The target is an ArsR-type helix-turn-helix domain protein from Verrucomicrobiota. The site addressed here spans a helical face and the neighbouring strands and loops, and the binder is an antibody Fv made of a VH and a VL chain.

Target sequence: MIDFDQIDKTIHEKARLSIMTLLASRGEWSFQEMKAELGMSDGNLITHLRTLTAAEFVKEDRDESGNRPRTTYKLTAAGKKAFKNYIDLLESIVKSIKPDA

Starting design: VH: QVQLQQSGPRLVRPSQTLSLTCAISGDSITNGYVDWSWIRQSPSRGLEWLGRTFYVDEFLNDYAVSVKSRITVNPDTSRNQFTLQLNSVTPEDTALYYCARIQYVKSPGVGNFLFYWGQGTLVTVSS VL: QSALTQPASVSGSPGQSITISCTGTSSNIGGGYGVNWYQQHPDKAPKVLLYEDSTRRSGVSSRFSGSKSGNTASLTISGLQAEDQADYHCSSYDEELRTVFGGGTKLTVL

Structure prediction before any mutation:
Amino acid sequence: MIDFDQIDKTIHEKARLSIMTLLASRGEWSFQEMKAELGMSDGNLITHLRTLTAAEFVKEDRDESGNRPRTTYKLTAAGKKAFKNYIDLLESIVKSIKPDA
Amino acid sequence: QVQLQQSGPRLVRPSQTLSLTCAISGDSITNGYVDWSWIRQSPSRGLEWLGRTFYVDEFLNDYAVSVKSRITVNPDTSRNQFTLQLNSVTPEDTALYYCARIQYVKSPGVGNFLFYWGQGTLVTVSS
Amino acid sequence: QSALTQPASVSGSPGQSITISCTGTSSNIGGGYGVNWYQQHPDKAPKVLLYEDSTRRSGVSSRFSGSKSGNTASLTISGLQAEDQADYHCSSYDEELRTVFGGGTKLTVL
Repeated sequence: MIDFDQIDKTIHEKARLSIMTLLASRGEWSFQEMKAELGMSDGNLITHLRTLTAAEFVKEDRDESGNRPRTTYKLTAAGKKAFKNYIDLLESIVKSIKPDA
Repeated sequence: QVQLQQSGPRLVRPSQTLSLTCAISGDSITNGYVDWSWIRQSPSRGLEWLGRTFYVDEFLNDYAVSVKSRITVNPDTSRNQFTLQLNSVTPEDTALYYCARIQYVKSPGVGNFLFYWGQGTLVTVSS
Repeated sequence: QSALTQPASVSGSPGQSITISCTGTSSNIGGGYGVNWYQQHPDKAPKVLLYEDSTRRSGVSSRFSGSKSGNTASLTISGLQAEDQADYHCSSYDEELRTVFGGGTKLTVL
């Protein structure tokens, strides 16, 4: 029995789903790396990242020890769990439509 | 206490550049959780967001489509301020201009959503 | 034209409740983007009353409440007082997460 109200609205948005997928595929990304890979504008990307950070799904690590500040992003433990739950729910939806795929 | 103090000329001639400054106290312009924005207000257009600058290892900008060919927002870390430059102004750019600090979502160590406005600067564009 | 539609004016008597609407599209309010409400007295900058649809800023009276359904957000002011006479604005975000404003509503307290 699928409960569509359990779809995480923070993850269930095209740009944020793309960001979560990217961070799940490799542990850590810079802002410019994500922008290039996802083809997003600066404003769109930063605002979605702030939304994911506020949800505690993403955290940033800022290294100021070099010549320039370097900020990278990665999933938190909560973010990994939330993304797995989201994917599991989508898998259940697919199975409900294609039981004998 | 975060405060935004605006300065700049109040009369600009058509075809010239409108330039305004917003000085920040109580926060750093490199605060990675907020945007530093310009907004204007006129009777015919109401409130209109013009653009923002924000910091992620470097300053980045995002401008409203309606003005993107004419606008520049310039941060200055040494003075903890940011400026608006709007080129090639016409009388339709006459408006009350506000700078703003906009935090769209709750962020660690910054507290709840906060939106701070400067005091406003009425800029008249006329010959 | 404003991206969000508000009534140009609303009036009420002291003690009454009034509601101001703010209607957008599926590209902003209807897309699930948060709605903010601002109060602006003459010759003053706007100040935030509510953000994220219904969350009151610290120090804002509980007489101010907000709701959102579909493409429309609402600000309700209960127990109207003379000092509530002001302009009221709404804002949200578009699909590029740029701020979009309503046209503003003048509230007159009779």

All structures and binding changes described here are computational predictions rather than experimental observations. Numbering runs sequentially along each chain, without an antibody scheme. Binder residues carry a VH or VL label, and unlabelled residues belong to the target.

At the start, CDR-H1 holds the target's Arg50, CDR-H2 reaches across Phe31 and Ile46 to the strand residues Arg62 and Thr71, and CDR-L3 rests against Thr47 and His48. Each trial modifies the baseline, meaning the best design so far, and is compared with it.

Trial 1. VH Tyr33, in CDR-H1, grazes Arg50 and Glu60. Is the VH Tyr33Lys variant predicted to bind the target more tightly than the baseline?

Result: No, predicted binding is essentially unchanged, and the substitution is set aside. The lysine only brushes Arg50 and forms no salt bridge with Glu60, so one marginal contact seems to replace another.

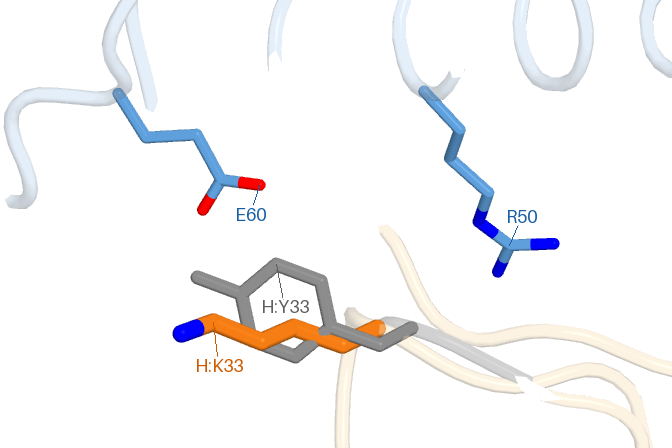
VH Tyr33Lys near Arg50 and Glu60, with the old side chain in gray, the new one in orange and target residues in blue. Each close-up shows one of several predicted models, with close polar atoms joined by dashes; the text follows the consensus of the predictions, so the two can differ.

Trial 2. VH Gly32 hydrogen-bonds to Arg50 through its backbone. Is the design expected to be a worse binder after VH Gly32Thr?

Result: No, it is expected to bind about the same, so the baseline stays. Threonine preserves the backbone bond, which needs no particular side chain. VH Val56 gains a backbone hydrogen bond to Arg62, without evident benefit.

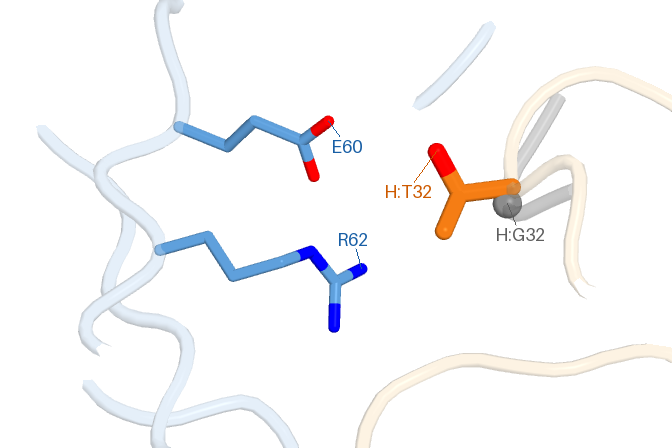
VH Gly32Thr beside Glu60 and Arg62.

Trial 3. VH Tyr33 lies loosely by Arg50 and Glu60, while VH Val56 in CDR-H2 nestles against Phe31 and Ile46. Does VH Tyr33Arg + Val56Trp bring about stronger predicted binding?

Result: No, predicted binding weakens sharply, and the pair is dropped. The variant cannot be placed reliably on the target. Tryptophan may be too large for the valine's hydrophobic niche, though the arginine could also contribute.

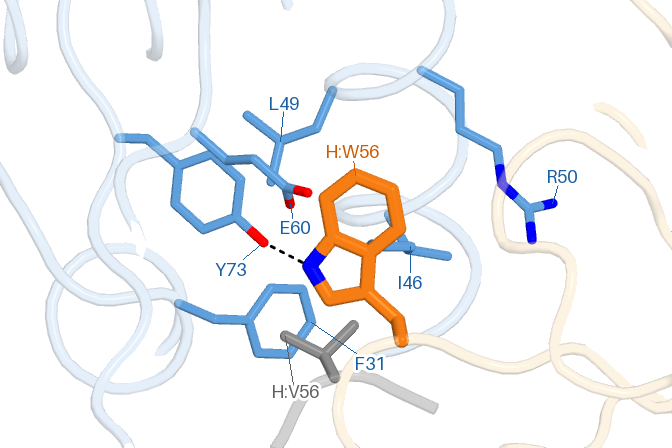
VH Val56Trp among Phe31, Ile46, Leu49 and Tyr73.

Trial 4. VH Tyr55 skims Arg62 and Pro69. VH Asp57 forms a salt bridge with Arg62, lies against Arg70 and hydrogen-bonds to Thr71. If you tried VH Tyr55Asn + Asp57Pro, what would you anticipate?

Result: A predicted decline, leaving the baseline in place. No dependable bound structure emerges. Proline removes the negative charge and constrains the loop backbone, either of which might hurt, but its effect cannot be separated from the asparagine's.

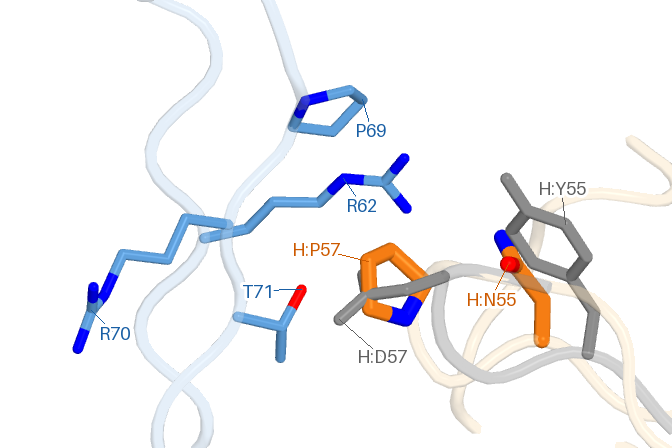
VH Tyr55Asn + Asp57Pro with Arg62, Pro69, Arg70 and Thr71.

Trial 5. VH Asp35 and VH Asp57 form salt bridges with Arg50 and Arg62, respectively. Is the VH Asp35Arg + Asp57Gln variant modelled to bind more tightly than the baseline?

Result: No; modelled binding is far weaker, and both aspartates stay. The new contacts are uncertain, but removing acids from an arginine-rich site while putting a positive charge near Arg50 is a plausible cause.

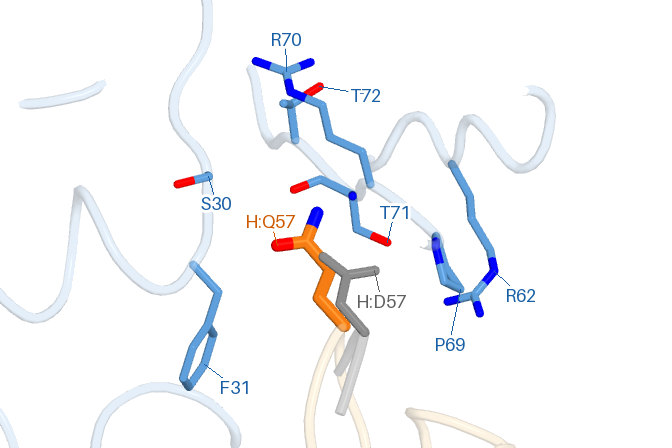
VH Asp57Gln overlaid on the baseline pose, near Arg62, Arg70 and Thr71.

Trial 6. VH Tyr33 makes only glancing contact with Arg50 and Glu60. Is the design predicted to be a worse binder after VH Tyr33Phe, which removes the hydroxyl?

Result: No, it is predicted to bind about the same, and the baseline is retained. The phenyl ring settles against Thr53. The hydroxyl appears dispensable here, and the new packing seems to add little.

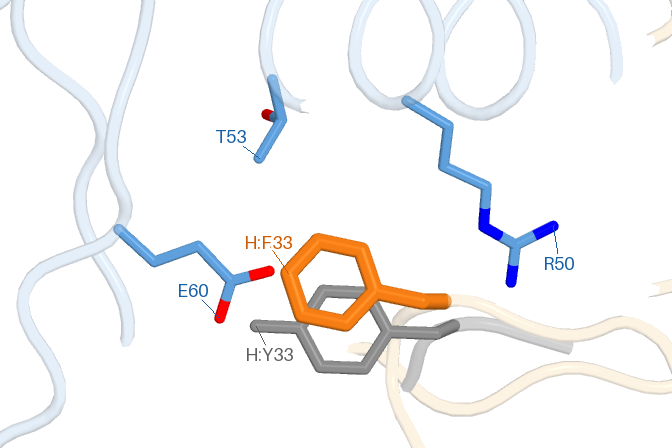
VH Tyr33Phe alongside Arg50, Thr53 and Glu60.

Trial 7. VH Tyr55 sits lightly by Arg62 and Pro69, and VH Asp57 engages Arg62, Arg70 and Thr71. Does VH Tyr55Arg + Asp57Ser bring about stronger computed binding?

Result: No, computed binding weakens, so neither is kept. There is no trustworthy pose to inspect. Both substitutions make the loop more positive, which probably suits the nearby target arginines poorly.

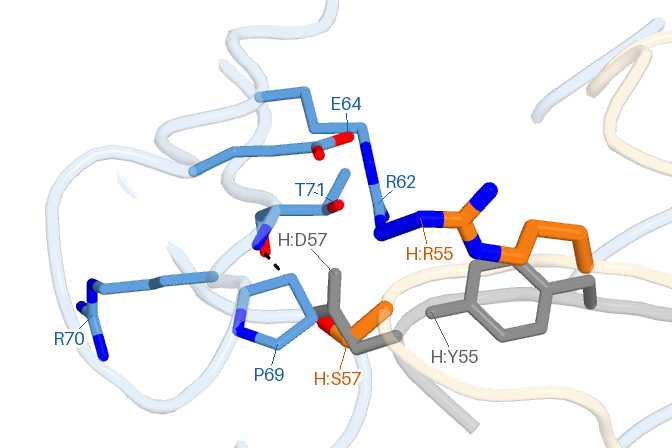
VH Tyr55Arg + Asp57Ser with Arg62, Glu64, Pro69, Arg70 and Thr71.

Trial 8. VH Val105, in CDR-H3, just reaches Ala54 on a target helix. If you tried VH Val105Lys, what outcome would you anticipate?

Result: A decline in predicted binding, and the valine stays. The variant's position on the target is unresolved, and the faint original contact does not explain the loss.

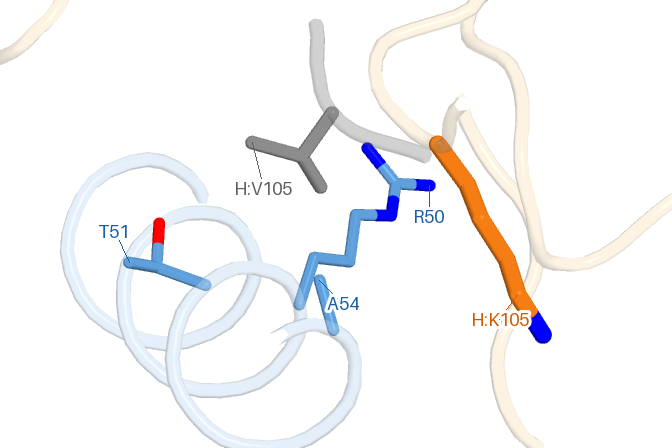
VH Val105Lys overlaid on the baseline pose, near Arg50, Thr51 and Ala54.

Trial 9. VL Glu96, in CDR-L3, brushes Ser41, Gly43 and Asn44. Is the VL Glu96Asp variant expected to bind more tightly than the baseline?

Result: No, expected binding is essentially unchanged, and glutamate remains. The pose shifts, with the shorter acid still grazing Gly43 and Asn44. Keeping the charge may be what makes this substitution tolerable.

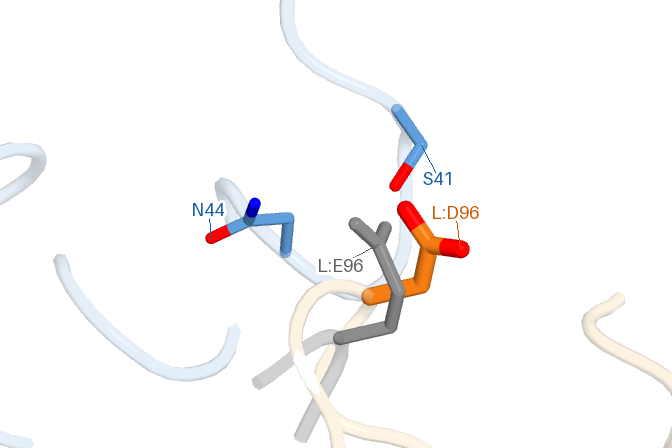
VL Glu96Asp next to Ser41 and Asn44.

Trial 10. VH Asp57 pairs with Arg62 and hydrogen-bonds to Thr71, whereas VH Asn61 has no consistent partner on the target. Is the design predicted to be a worse binder after VH Asp57Ile + Asn61Phe?

Result: Yes, it is predicted to bind far worse, and the pair is discarded. No clear binding mode emerges. Isoleucine cannot reproduce the aspartate's polar side-chain contacts, a likely cost, although this trial does not isolate it.

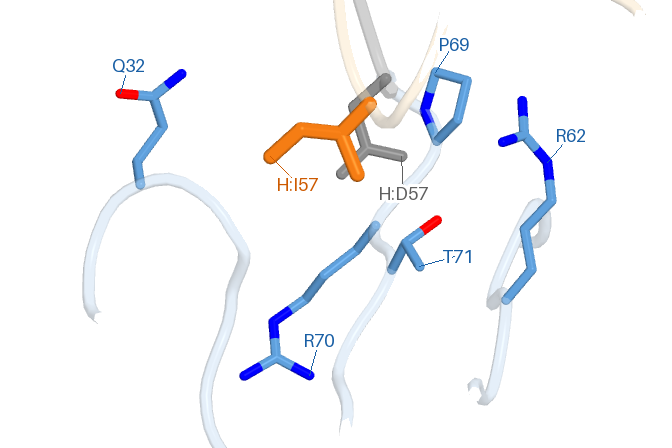
VH Asp57Ile overlaid on the baseline pose, near Arg62, Arg70 and Thr71.

Trial 11. The ring of VH Tyr55 only skims Arg62 and Pro69. Does VH Tyr55Leu bring about stronger predicted binding than the baseline's?

Result: Yes, stronger binding is predicted, and this variant becomes the baseline. Leucine packs against Arg62, and the backbones of VH Val56 and VH Asp57 gain hydrogen bonds to that residue. VH Tyr33 now rests on Thr53, while VH Asp57 loses its packing against Thr71. The smaller, aliphatic side chain may let the loop sit more snugly along the target strand.

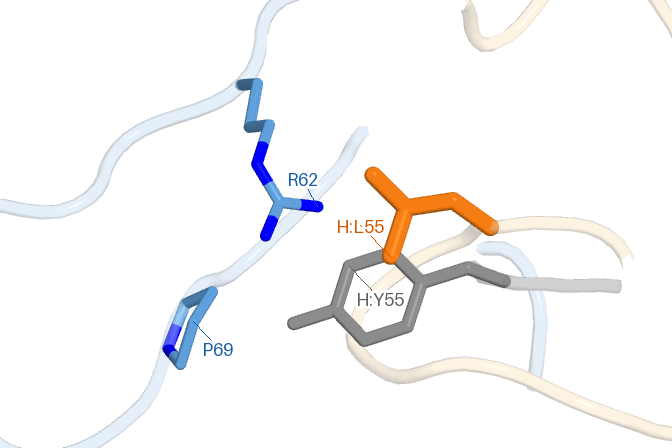
VH Tyr55Leu beside Arg62 and Pro69.

Trial 12. VH Asp57 now hydrogen-bonds to Arg62 and Thr71 and lies against Pro69 and Arg70. VH Tyr104, in CDR-H3, leans on Thr47. If you tried VH Asp57Tyr + Tyr104His, what would you anticipate?

Result: A large predicted decline, so the baseline holds. The bound arrangement is uncertain. A bulky ring may fit poorly in the aspartate's place, and histidine may cover Thr47 less well than tyrosine.

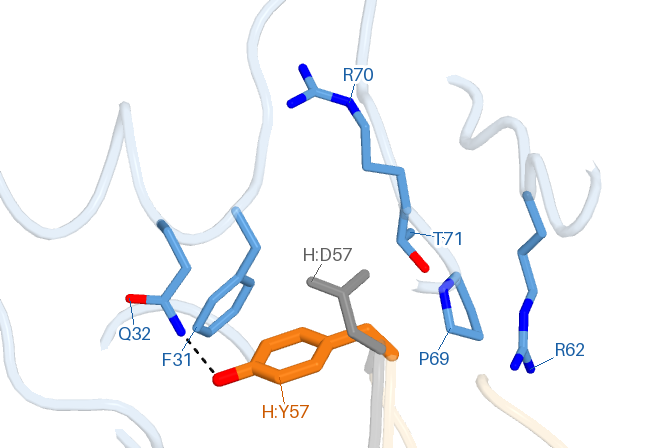
VH Asp57Tyr among Phe31, Arg62, Pro69, Arg70 and Thr71.

Trial 13. VH Arg52, in CDR-H2, hydrogen-bonds to Thr47 and the backbone of Gly43, while VH Asp57 holds Arg62 and Thr71. Is the VH Arg52Leu + Asp57Tyr variant modelled to bind more tightly?

Result: No; modelled binding is much weaker, and neither substitution is carried forward. No reliable complex is obtained. The pair removes polar groups facing both the helix and the strands, which could loosen both sides of the loop.

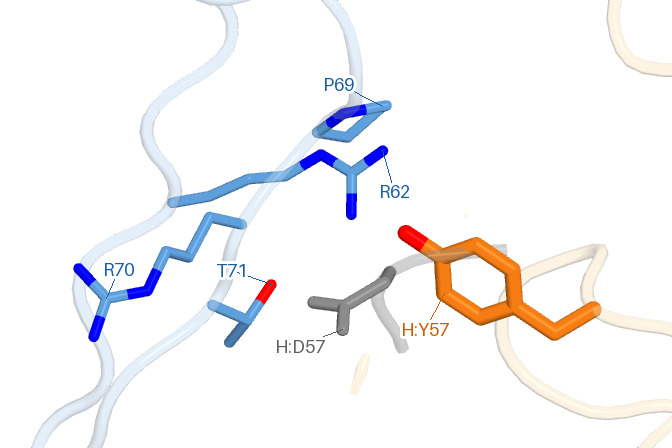
VH Asp57Tyr overlaid on the baseline pose, near Arg62, Pro69, Arg70 and Thr71.

Trial 14. In the current baseline, VL Glu96 hydrogen-bonds to Ser41. Is the design expected to be a worse binder after VL Glu96Tyr?

Result: Yes, it is expected to bind far worse, and glutamate stays. The tyrosine's contacts cannot be assigned. Since aspartate is tolerated in the starting design, lost charge or added bulk seems a likelier cause than a strict need for glutamate.

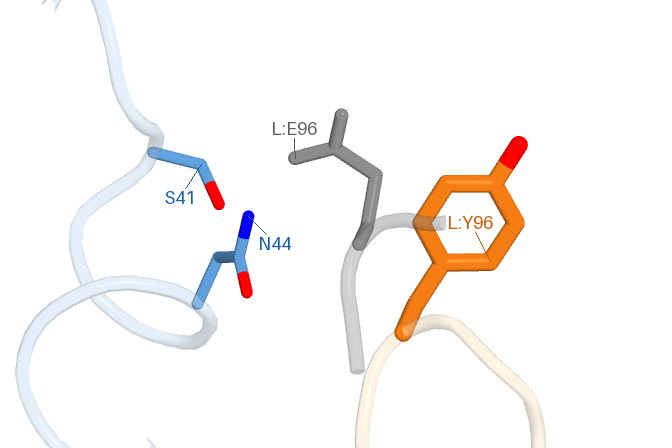
VL Glu96Tyr next to Ser41 and Asn44.

Trial 15. VH Arg52 bonds to Gly43 and Thr47. VH Val56 sits against Phe31 and Ile46, with its backbone bonded to Arg62. Does VH Arg52His + Val56Trp bring about stronger computed binding?

Result: No, computed binding weakens greatly, with no credible pose, and the baseline stands. Histidine may fall short of the arginine's partners. Both variants containing VH Val56Trp fare badly, which suggests crowding, though neither tests it alone.

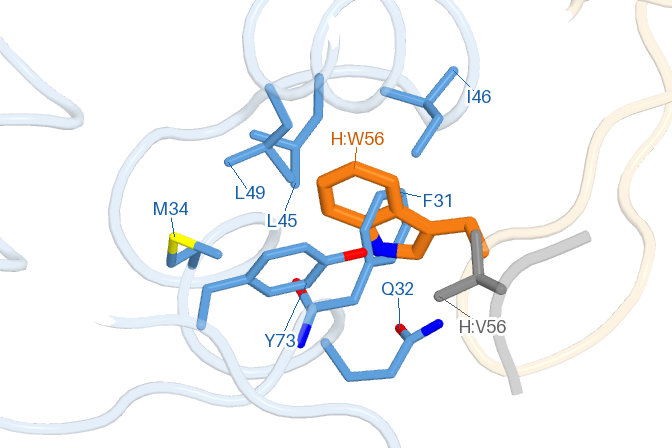
VH Val56Trp overlaid on the baseline pose, among Phe31, Leu45, Ile46, Leu49 and Tyr73.

Trial 16. VH Gly32 has its backbone bond to Arg50, and VH Tyr33 now lies against Thr53 and Glu60. If you tried VH Gly32Thr + Tyr33Lys, what would you anticipate?

Result: A large predicted improvement, and the pair joins the baseline. Threonine keeps the Arg50 bond and adds a hydrogen bond to Glu60, while lysine forms a salt bridge with the same glutamate. Elsewhere, VH Val56 gains packing against Thr71, VH Lys106 meets Ala55, and the VH Ser107 backbone bonds to Thr10.

Each substitution alone is neutral in the starting design, so the two may cooperate in gripping Glu60. VH Leu55 is also present now, however, and may help position them.

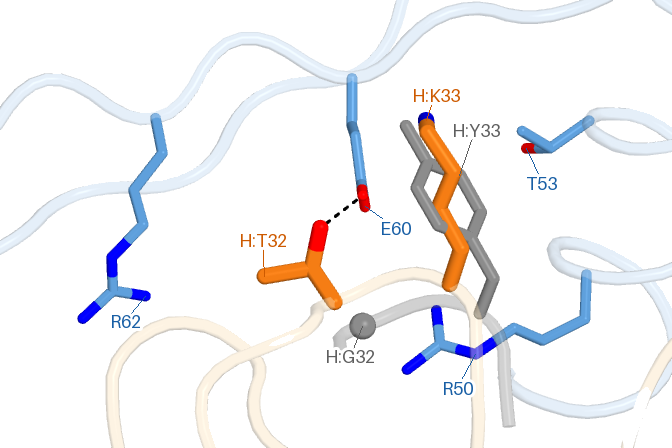
VH Gly32Thr + Tyr33Lys with Arg50, Thr53, Glu60 and Arg62.

Trial 17. VH Arg52 still bonds to Gly43 and Thr47. VH Val56 touches Phe31 and Thr71 and makes backbone bonds to Arg62 and Thr71. Is the VH Arg52Phe + Val56Ile variant predicted to bind more tightly?

Result: No; predicted binding is weaker, and the pair is left out. Phenylalanine lies against Gly43 and Ile46 without the arginine's hydrogen bonds. Isoleucine contacts Phe31 and Ile46 and keeps the Arg62 bond, but loses Thr71. Although VH Asp62 gains contact with Gly43, the backbone bonds from VH Pro108 to Arg16 and VH Val110 to Thr51 disappear, as does VL Leu97's packing against Asn44. The new packing apparently fails to repay these losses.

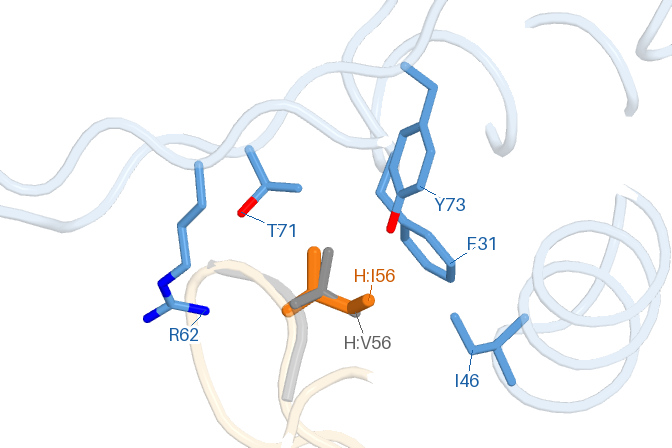
VH Val56Ile among Phe31, Ile46, Arg62, Thr71 and Tyr73.

Trial 18. VH Asp57 now forms a salt bridge with Arg68, rests against Arg70 and hydrogen-bonds to Arg62 and Thr71. Is the design predicted to be a worse binder after VH Asp57Ile?

Result: Yes, it is predicted to bind far worse, so aspartate stays. Isoleucine retains only the backbone bond to Arg62. VH Val56 loses its packing against Thr71, VH Leu60 leaves Phe31, and VH Val110 loses its bond to Thr51. This single substitution suggests that the aspartate's polar contacts steady the wider interface.

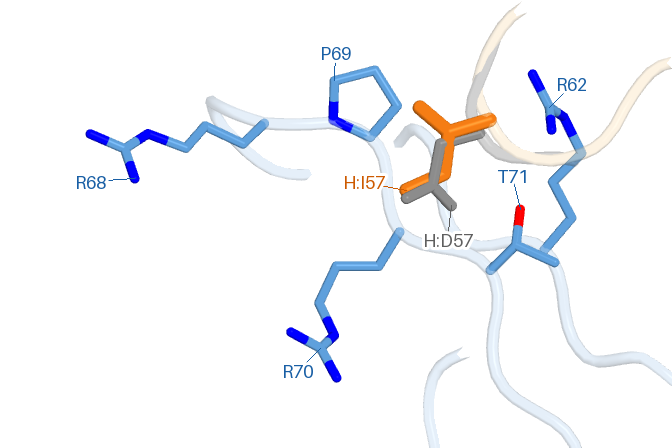
VH Asp57Ile with Arg62, Arg68, Pro69, Arg70 and Thr71.

The best design overall comes from trial 16. It carries VH Gly32Thr + Tyr33Lys + Tyr55Leu and is predicted to bind far better than the start, with a confidently modelled interface.

Final design: VH: QVQLQQSGPRLVRPSQTLSLTCAISGDSITNTKVDWSWIRQSPSRGLEWLGRTFLVDEFLNDYAVSVKSRITVNPDTSRNQFTLQLNSVTPEDTALYYCARIQYVKSPGVGNFLFYWGQGTLVTVSS VL: QSALTQPASVSGSPGQSITISCTGTSSNIGGGYGVNWYQQHPDKAPKVLLYEDSTRRSGVSSRFSGSKSGNTASLTISGLQAEDQADYHCSSYDEELRTVFGGGTKLTVL

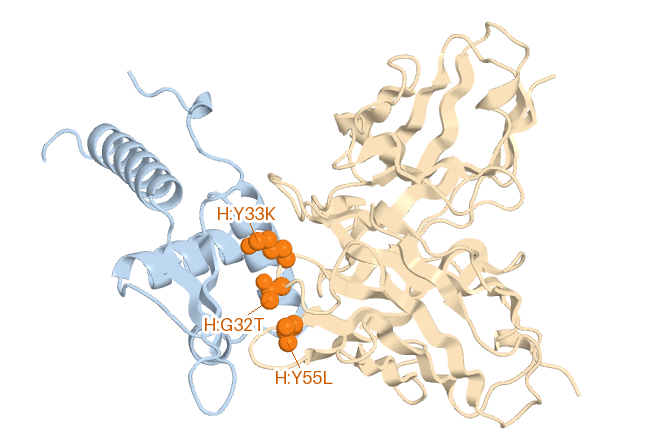
The whole final complex, with the target in pale blue, the binder in pale orange and side chains that differ from the start as orange spheres.

So what does this target want from a binder? Along its strands and the adjoining loop, the predictions favor a close-fitting CDR-H2: an aliphatic VH Leu55 against Arg62, a compact hydrophobic VH Val56 against Phe31, and a small acid, VH Asp57, among the arginines. In CDR-H1 they favor a hydroxyl and a positive charge directed together at Glu60, supplied by VH Thr32 and VH Lys33 in the presence of VH Leu55.

On the helical face, the favored design pairs VH Asp35 with Arg50, uses the long hydrogen-bond donor VH Arg52 to reach Gly43 and Thr47, and keeps an acid, VL Glu96, near Ser41. VH Phe54, VH Leu60, VH Tyr104 and VL Leu97 supply packing, while the CDR-H3 backbone bonds to Thr10, Arg16 and Thr51, though these contributions are not tested individually.

The predictions argue most consistently against replacing VH Asp57, since every variant lacking it fares worse. They also disfavor VL Glu96Tyr and VH Val105Lys. On the less direct evidence of paired substitutions, they favor keeping tryptophan out of VH position 56, preserving the hydrogen bonds of VH Arg52, and avoiding positive charge at VH positions 35 and 55, which face target arginines.